The target is a DUF4288 domain-containing protein from Bacillus.

Target sequence: MRQLYSAKLLFESISSPSNMPDKIFEERIILVRAKNHRKVKDIVKKSFPEETFENAAGGQTTIKLAAILDVFELIDHLDQESLHLSEVYSRHLIFDKETSAKEAIEAYSLDK

Starting nanobody, numbered sequentially along the chain: EVQLVESGGGLVQAGGSLRLSCVASGIKLSNWFLAWYRQPPGNERDWVATIGRFVTEYADSVKGRFTVSRDNAKNTLYLQMNSLEPEDTATYYCWDHPQNIWGQGTLVTVSS

Modelled complex:
């Protein structure tokens, strides 16, 4: 029986001609049905092969899966009525006792 | 022909507001990653803001003052700039991933 997982993925983008001052990565969280953790990784690697295509700037863009950052097994009862407020990813962060919430937000916020 | 065209730049006094537009033709604007960059006179292009499928992000220097948005029906990316400061003076560019294409820019000058 397949279980439901969430997988946190990191994609790397490289484009030519080199006209972008920054390096672009994309973080995605996706749902995957698999028998176990190892099968999640196999399915993700097969489903997101490296893609190279011509871009509008006369060069090429390559998008590749750089890493599977985390895999989290979900409760099996996700359906239309149970999706609201469903937890699809969680982890605990452990800081020194003196750490304020403001400091923790600054360290881990995506909104920077 | 694929093009991004910025507009809405001009001269404004410090504390003022401007709204920039970036209109795409020949492509639909990507749902993946759209960005505003700016190039101050004599400097390199600096990241200002991005809008992806689910998340918007801002450079620290513009947080709380600038808002990025999009109108898919008009194939247009916007940058609302409030509380403008002289250091916001720059040519503003939009950029589309994965097409790796820039617009020609629109000049914003903020006088003290």
């Amino acid at each position: 029986m397949r279980q439901l997982y969430s997988a946190k993925l990191l994609f790397e983008s490289i484009s030519s001609p080199s006209n972008m001052p920054d390096k672009i990565f994309e973080e995605r969280i996706i749902l995957v049905r698999a028998k176990n953790h190892r099968k999640v990784k196999d399915i993700v690697k097969k489903s997101f092969p490296e893609e190279t295509f011509e871009n509008a700037a006369g060069g090429q863009t390559t998008i590749k899966l750089a890493a599977i950052l985390d895999v989290f097994e979900l409760i099996d009862h996700l359906d239309q009525e149970s999706l609201h407020l469903s937890e699809v990813y969680s982890r605990h962060l452990i800081f020194d006792k003196e750490t304020s919430a403001k400091e923790a937000i600054e360290a881990y916020s995506l909104d920077k | 022909e694929v093009q991004l065209v910025e507009s809405g730049g001009g001269l404004v006094q410090a504390g003022g507001s401007l709204r920039l537009s970036c209109v795409a033709s020949g492509i639909k604007l990507s749902n993946w990653f759209l960005a505003w960059y700016r190039q101050p006179p004599g400097n390199e292009r600096d990241w200002v803001a991005t809008i992806g499928r689910f998340v918007t992000e801002y450079a620290d220097s513009v947080k709380g003052r600038f808002t990025v948005s999009r109108d898919n029906a008009k194939n247009t990316l916007y940058l609302q700039m409030n509380s403008l400061e002289p250091e916001d003076t720059a040519t503003y560019y939009c950029w589309d991933h994965p097409q790796n294409i820039w617009g020609q820019g629109t000049l914003v000058t903020v006088s003290s």

All structures and outcomes here are computed predictions, and none has been measured.

## Trial 1: positions 53, 58 and 100

With Arg53Gly, Tyr58Phe and Asn100Lys, predicted binding is far weaker than for the starting nanobody, our reference. No reliable pose emerges, so only the old contacts can guide us. In CDR2, Arg53 forms a salt bridge with target Glu26, while Tyr58 has no steady partner. In CDR3, Asn100 rests against target Ser15 and hydrogen-bonds with Ser16, Pro17 and Asn19, a polar niche that a long lysine may fit poorly.

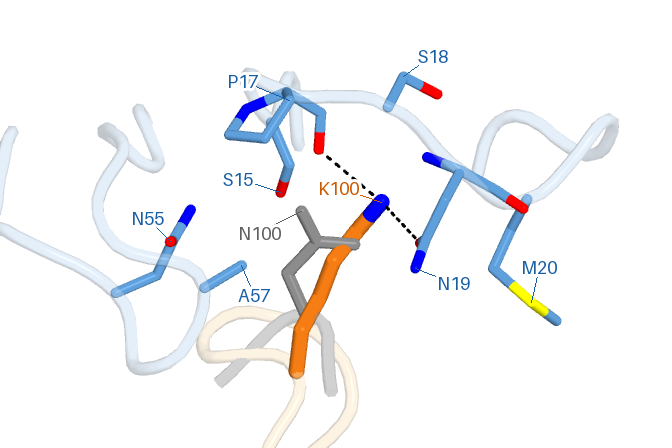
Asn100Lys, with the old side chain gray, the new one orange and target residues, including Ser15, Pro17 and Asn19, blue. Dashes in these pictures mark polar contacts in a single prediction; the text goes by what most predictions agree on, which may be fewer bonds.

## Trial 2: positions 99 and 100

Gln99Asn with Asn100Val scores far below the reference, again without a dependable pose. Gln99 holds target Ala56 through packing and hydrogen bonds from both backbone and side chain. Asparagine may be too short to do the same, and valine has no amide to replace that of Asn100.

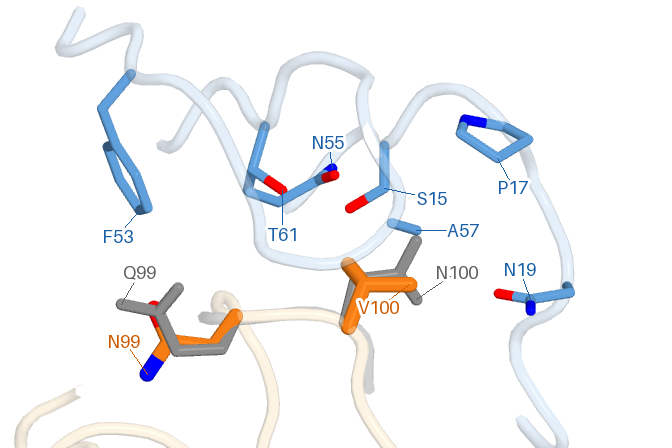
Asn100Val and Gln99Asn near target Ser15, Pro17, Asn19 and Asn55.

## Trial 3: positions 33 and 58

Predicted affinity is lower after Phe33Ser and Tyr58Asp. Phe33, in CDR1, lies against target Ile24, and serine gives up that contact, although the binder's His97 now reaches Ile24. Position 58 stays out of steady contact, so lost hydrophobic packing at 33 is the likelier cause.

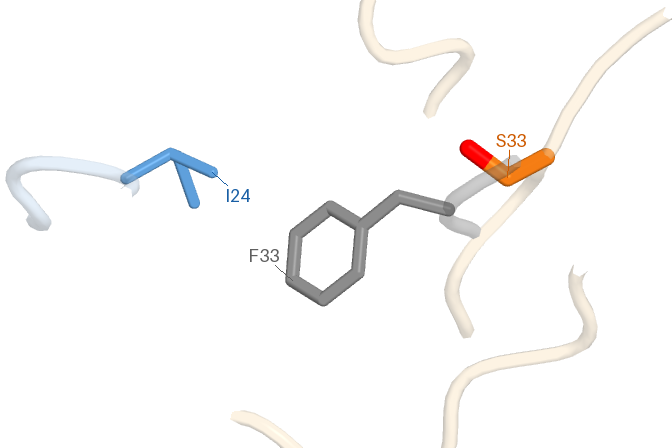
Phe33Ser beside target Ile24.

## Trial 4: positions 32 and 98

Trp32Tyr and Pro98Ile give stronger predicted binding, and this design becomes the reference. Tyrosine keeps tryptophan's packing against target Ile63 and adds hydrogen bonds to Glu26 and Arg28, as suits a hydroxyl that can both donate and accept. Ile98, like proline, touches target Phe53 and makes a backbone hydrogen bond to Thr61. The new bonds are the visible gain, but either mutation could be responsible.

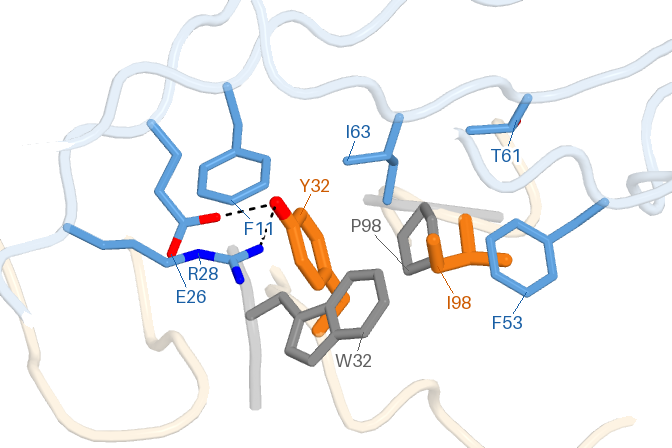
Pro98Ile and Trp32Tyr among target Glu26, Arg28, Phe53, Thr61 and Ile63.

## Trial 5: positions 32 and 98

The pair Tyr32Ile and Ile98Met scores below the reference. Ile32 only grazes target Glu26, giving up tyrosine's hydrogen bonds and its contact with Ile63. Met98 keeps the old contacts and reaches Ile63, but the binder's His97 loses that residue. The exchange seems not to repay the loss of the aromatic ring and its hydroxyl.

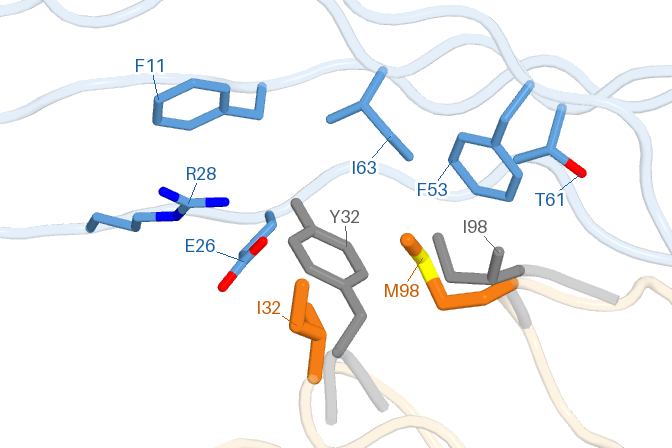
Ile98Met and Tyr32Ile near target Glu26, Arg28, Phe53 and Ile63.

## Trial 6: positions 95 and 100

Trp95Leu plus Asn100Arg leaves predicted affinity far lower, with no trustworthy pose. Trp95, in CDR3, spans target Met20 and Ile24, a hydrophobic surface that leucine may be too small to cover. Arginine also puts bulk and charge where Asn100 nestles against target Ser15 and Asn55.

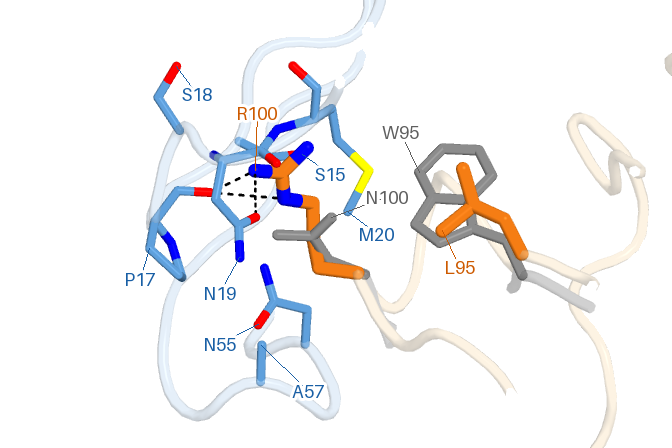
Asn100Arg and Trp95Leu with target Ser15, Asn19, Met20 and Asn55.

## Trial 7: positions 99 and 101

Predicted binding is much weaker with Gln99Asn and Ile101Val, and the complex cannot be placed with confidence. Each mutation removes just one carbon. Gln99 and Ile101 both meet target Ala56, and Ile101 also covers Ala57, so this loop may demand precise side-chain reach.

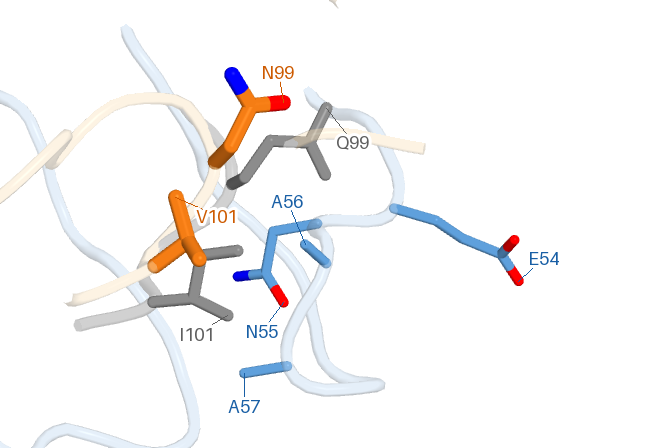
Gln99Asn and Ile101Val beside target Ala56 and Ala57.

## Trial 8: positions 98 and 99

Ile98Lys and Gln99Ser together score below the reference. Lys98 still touches target Phe53 but loses the backbone bond to Thr61. Ser99 pairs its backbone with target Ala56 and Ala57, yet lacks glutamine's side-chain bond and packing. Further off, the binder's Tyr32 loses both hydrogen bonds and Arg53 its salt bridge, suggesting that the nanobody sits differently.

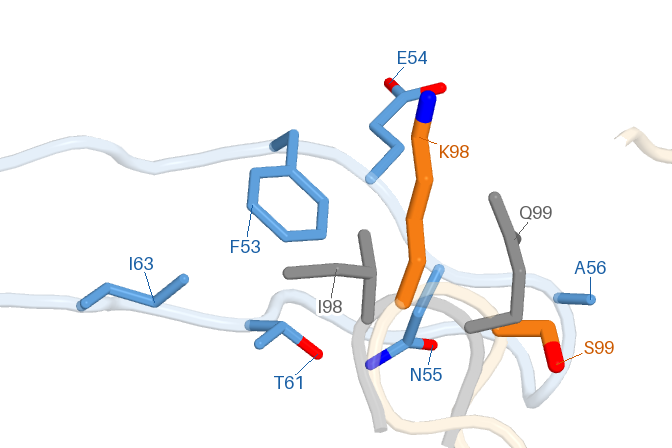
Gln99Ser and Ile98Lys near target Phe53, Ala56 and Thr61.

## Trial 9: positions 32, 95 and 100

Combining Tyr32Trp, Trp95Leu and Asn100His makes predicted affinity far lower. No convincing pose remains to inspect. The starting design docks with Trp32, so suspicion falls more on the reduced cover for target Met20 and Ile24, or on a histidine ring crowding the site beside Pro17 and Asn19.

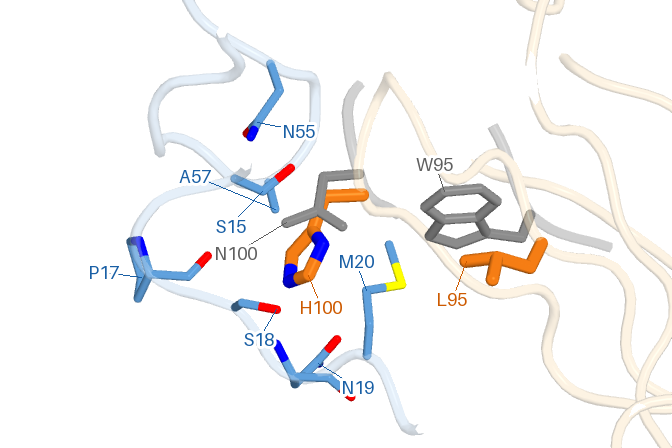
Asn100His and Trp95Leu near target Pro17, Asn19 and Met20.

## Trial 10: positions 32 and 97

With Tyr32Ile and His97Ile, the design scores far below the reference. Ile32 again makes only glancing contact with target Glu26. His97, in CDR3, hydrogen-bonds to target Ser13 and packs against it and Ile63, whereas Ile97 meets Ile24 instead. Some packing appears elsewhere, but the binder's Arg53 loses its salt bridge and Asn100 its bond to target Asn19. Removing both of these contacts with target Ile63 may unsettle the interface.

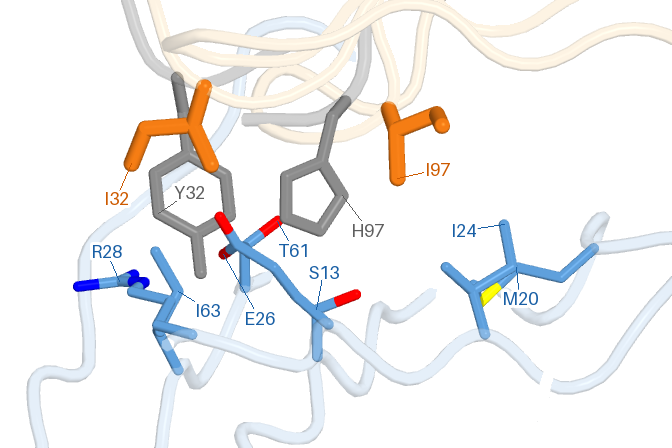
His97Ile and Tyr32Ile among target Ser13, Ile24, Glu26 and Ile63.

## Trial 11: positions 32 and 99

Tyr32Ile and Gln99Trp yield far weaker predicted binding and no settled pose. Designs with Ile32 dock in trials 5 and 10, which casts suspicion on the tryptophan. Its rigid indole is probably a poor substitute for a flexible amide bonding to the backbone of target Ala56.

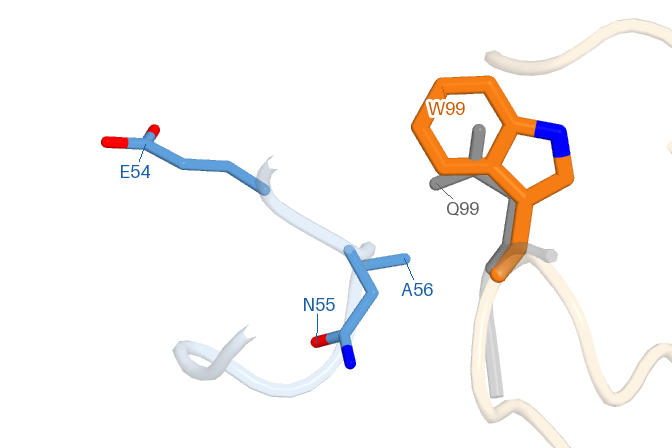
Gln99Trp beside target Glu54, Asn55 and Ala56.

## Trial 12: positions 34 and 98

Predicted affinity is lower for Leu34Thr with Ile98Pro. Neither residue at 34, in CDR1, touches the target steadily. Proline retains the contact with target Phe53 and the bond to Thr61, and adds packing on Thr61. The loss appears at the binder's Tyr32, which releases target Glu26 and Arg28, perhaps through a change in loop shape.

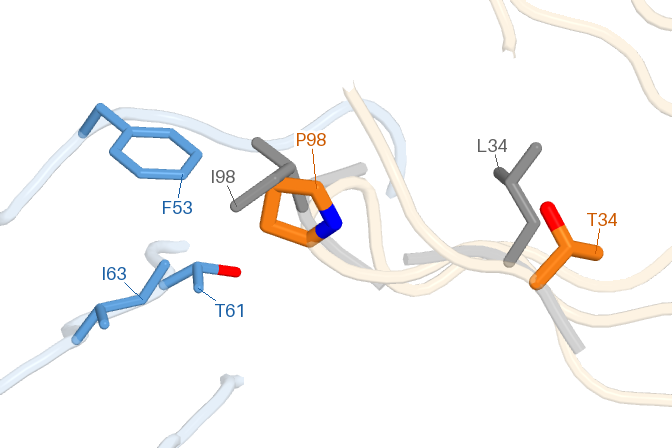
Ile98Pro and Leu34Thr, with target Phe53, Thr61 and Ile63.

## Trial 13: positions 32, 99 and 100

Tyr32Met, Gln99Ser and Asn100Gly score far below the reference, and the pose is uncertain. Three hydrogen-bonding side chains are replaced at once. Ser99 permits docking in trial 8, so the additional damage may come from losing tyrosine, or from glycine emptying the niche by target Ser15 and loosening CDR3.

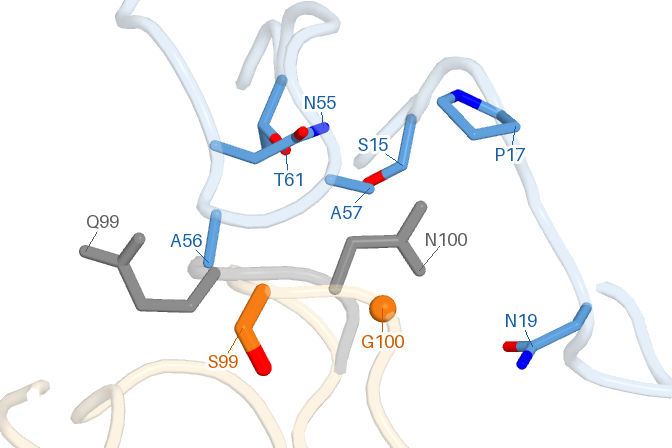
Asn100Gly and Gln99Ser near target Ser15, Pro17, Asn19 and Ala56.

## Trial 14: positions 33 and 34

After Phe33Met and Leu34Asn, predicted binding is stronger, and both are carried into the new reference. Methionine preserves the packing against target Ile24, where its flexibility may help, while Asn34, like leucine, has no steady partner. The binder's Asn100 gains a hydrogen bond to target Asn19, but Tyr32 loses Glu26, Arg28 and Ile63. These contacts do not readily explain the gain, and they show that tyrosine's earlier bonds are dispensable.

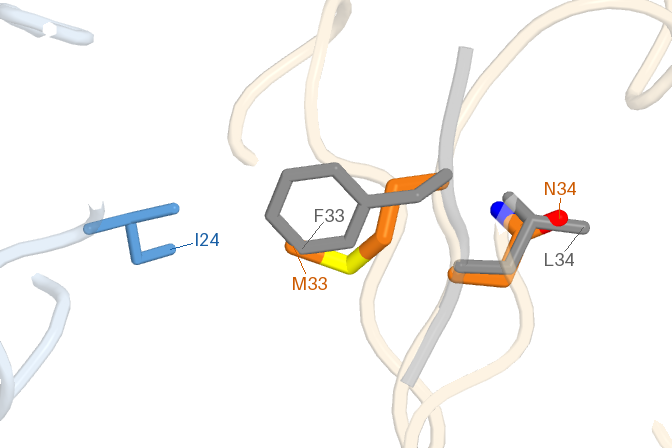
Phe33Met and Leu34Asn, with target Ile24.

## Trial 15: positions 53, 55 and 97

Arg53Glu, Val55Ser and His97Leu bring higher predicted affinity, making this design the reference. Glu53 gives up the salt bridge to target Glu26 and only brushes Arg28, but removes a positive charge from beside that arginine. Position 55, in CDR2, has no steady contact before or after. Leu97 sacrifices the hydrogen bond to target Ser13 while still packing against Ser13 and Ile63, which Ile97 does not do in trial 10.

Nearby, the binder's Tyr32 finds target Glu51 and Phe53, and Ile98 reaches Ile63, although Asn100 loses its newly gained bond. A better-filled hydrophobic patch and relief of charge repulsion are both plausible explanations.

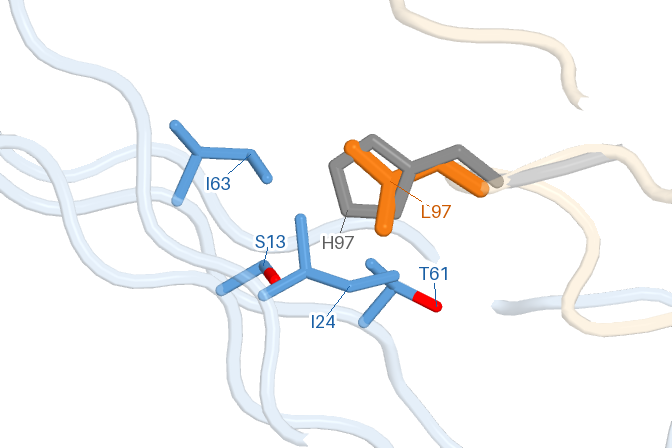
His97Leu among target Ser13, Ile24, Thr61 and Ile63.

## Trial 16: positions 33 and 99

Met33Phe with Gln99Ser scores below the reference. Phenylalanine still meets target Ile24, while serine keeps only the backbone pairing with Ala56. The binder's Leu97 gains contact with target Thr61, but Ile98 loses Ile63 and Ile101 loses Ala57. As in trial 8, serine seems too short to do glutamine's job, though the change at 33 may contribute.

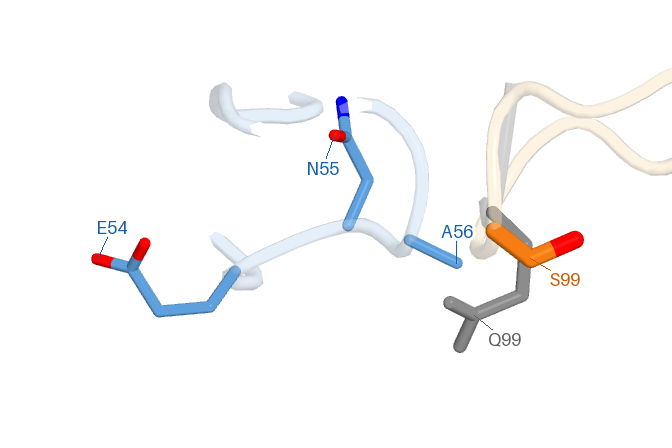
Gln99Ser next to target Glu54, Asn55 and Ala56.

## Trial 17: positions 33 and 98

Predicted binding is weaker with Met33Phe and Ile98Pro. Position 33 keeps its contact with target Ile24. Proline holds Phe53 and Thr61 but misses Ile63, and the binder's Tyr32 lets go of target Glu51 and Phe53. This echoes trial 12 and suggests that isoleucine at 98 helps seat the tyrosine.

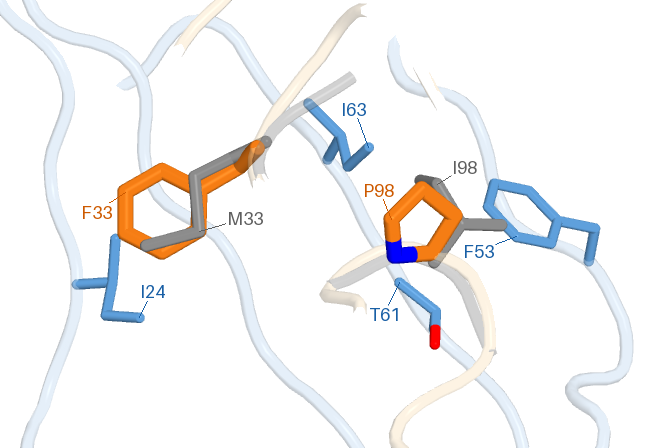
Ile98Pro and Met33Phe near target Ile24, Phe53, Thr61 and Ile63.

## What the target wants

The best design is that of trial 15, carrying Trp32Tyr, Phe33Met, Leu34Asn, Arg53Glu, Val55Ser, His97Leu and Pro98Ile. It scores far above the start and has a confidently predicted interface.

Final sequence: EVQLVESGGGLVQAGGSLRLSCVASGIKLSNYMNAWYRQPPGNERDWVATIGEFSTEYADSVKGRFTVSRDNAKNTLYLQMNSLEPEDTATYYCWDLIQNIWGQGTLVTVSS

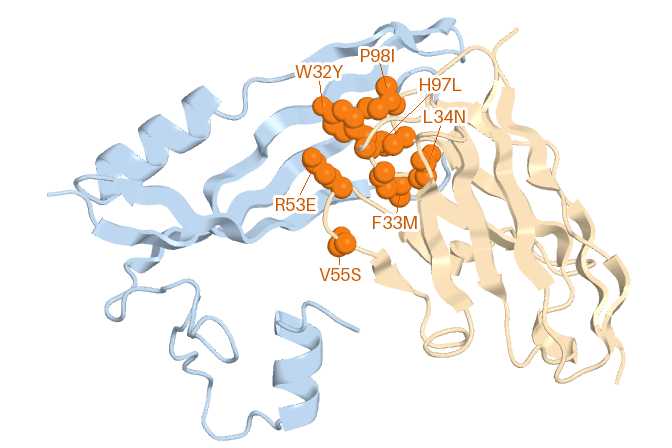
The whole final complex, with the target pale blue, the binder pale orange and side chains that differ from the start as orange spheres.

The predictions favor hydrophobic cover for two patches: binder Met33 and Trp95 over target Ile24 and Met20, and binder Tyr32, Leu97 and Ile98 over target Phe53 and Ile63. Tyrosine also offers a hydroxyl to neighboring charged residues, here target Glu51.

Along the target's loops, they favor keeping binder Gln99 and Ile101 against Ala56 and Ala57, and the compact amide of Asn100 beside Pro17 and Asn19. Every design that alters Asn100 loses a reliable pose, although none alters it alone. The unmutated framework contributes too: Tyr37 hydrogen-bonds to target Asp22, Trp102 to Asn19, and Lys63 forms a salt bridge with Asp111.

The predictions argue against shrinking the side chains at binder positions 95, 99 and 101, and against isoleucine at 32 or 97, serine at 33, tryptophan at 99, and proline or lysine at 98. Since every trial combines mutations, these preferences are inferences from recurring outcomes and modelled contacts.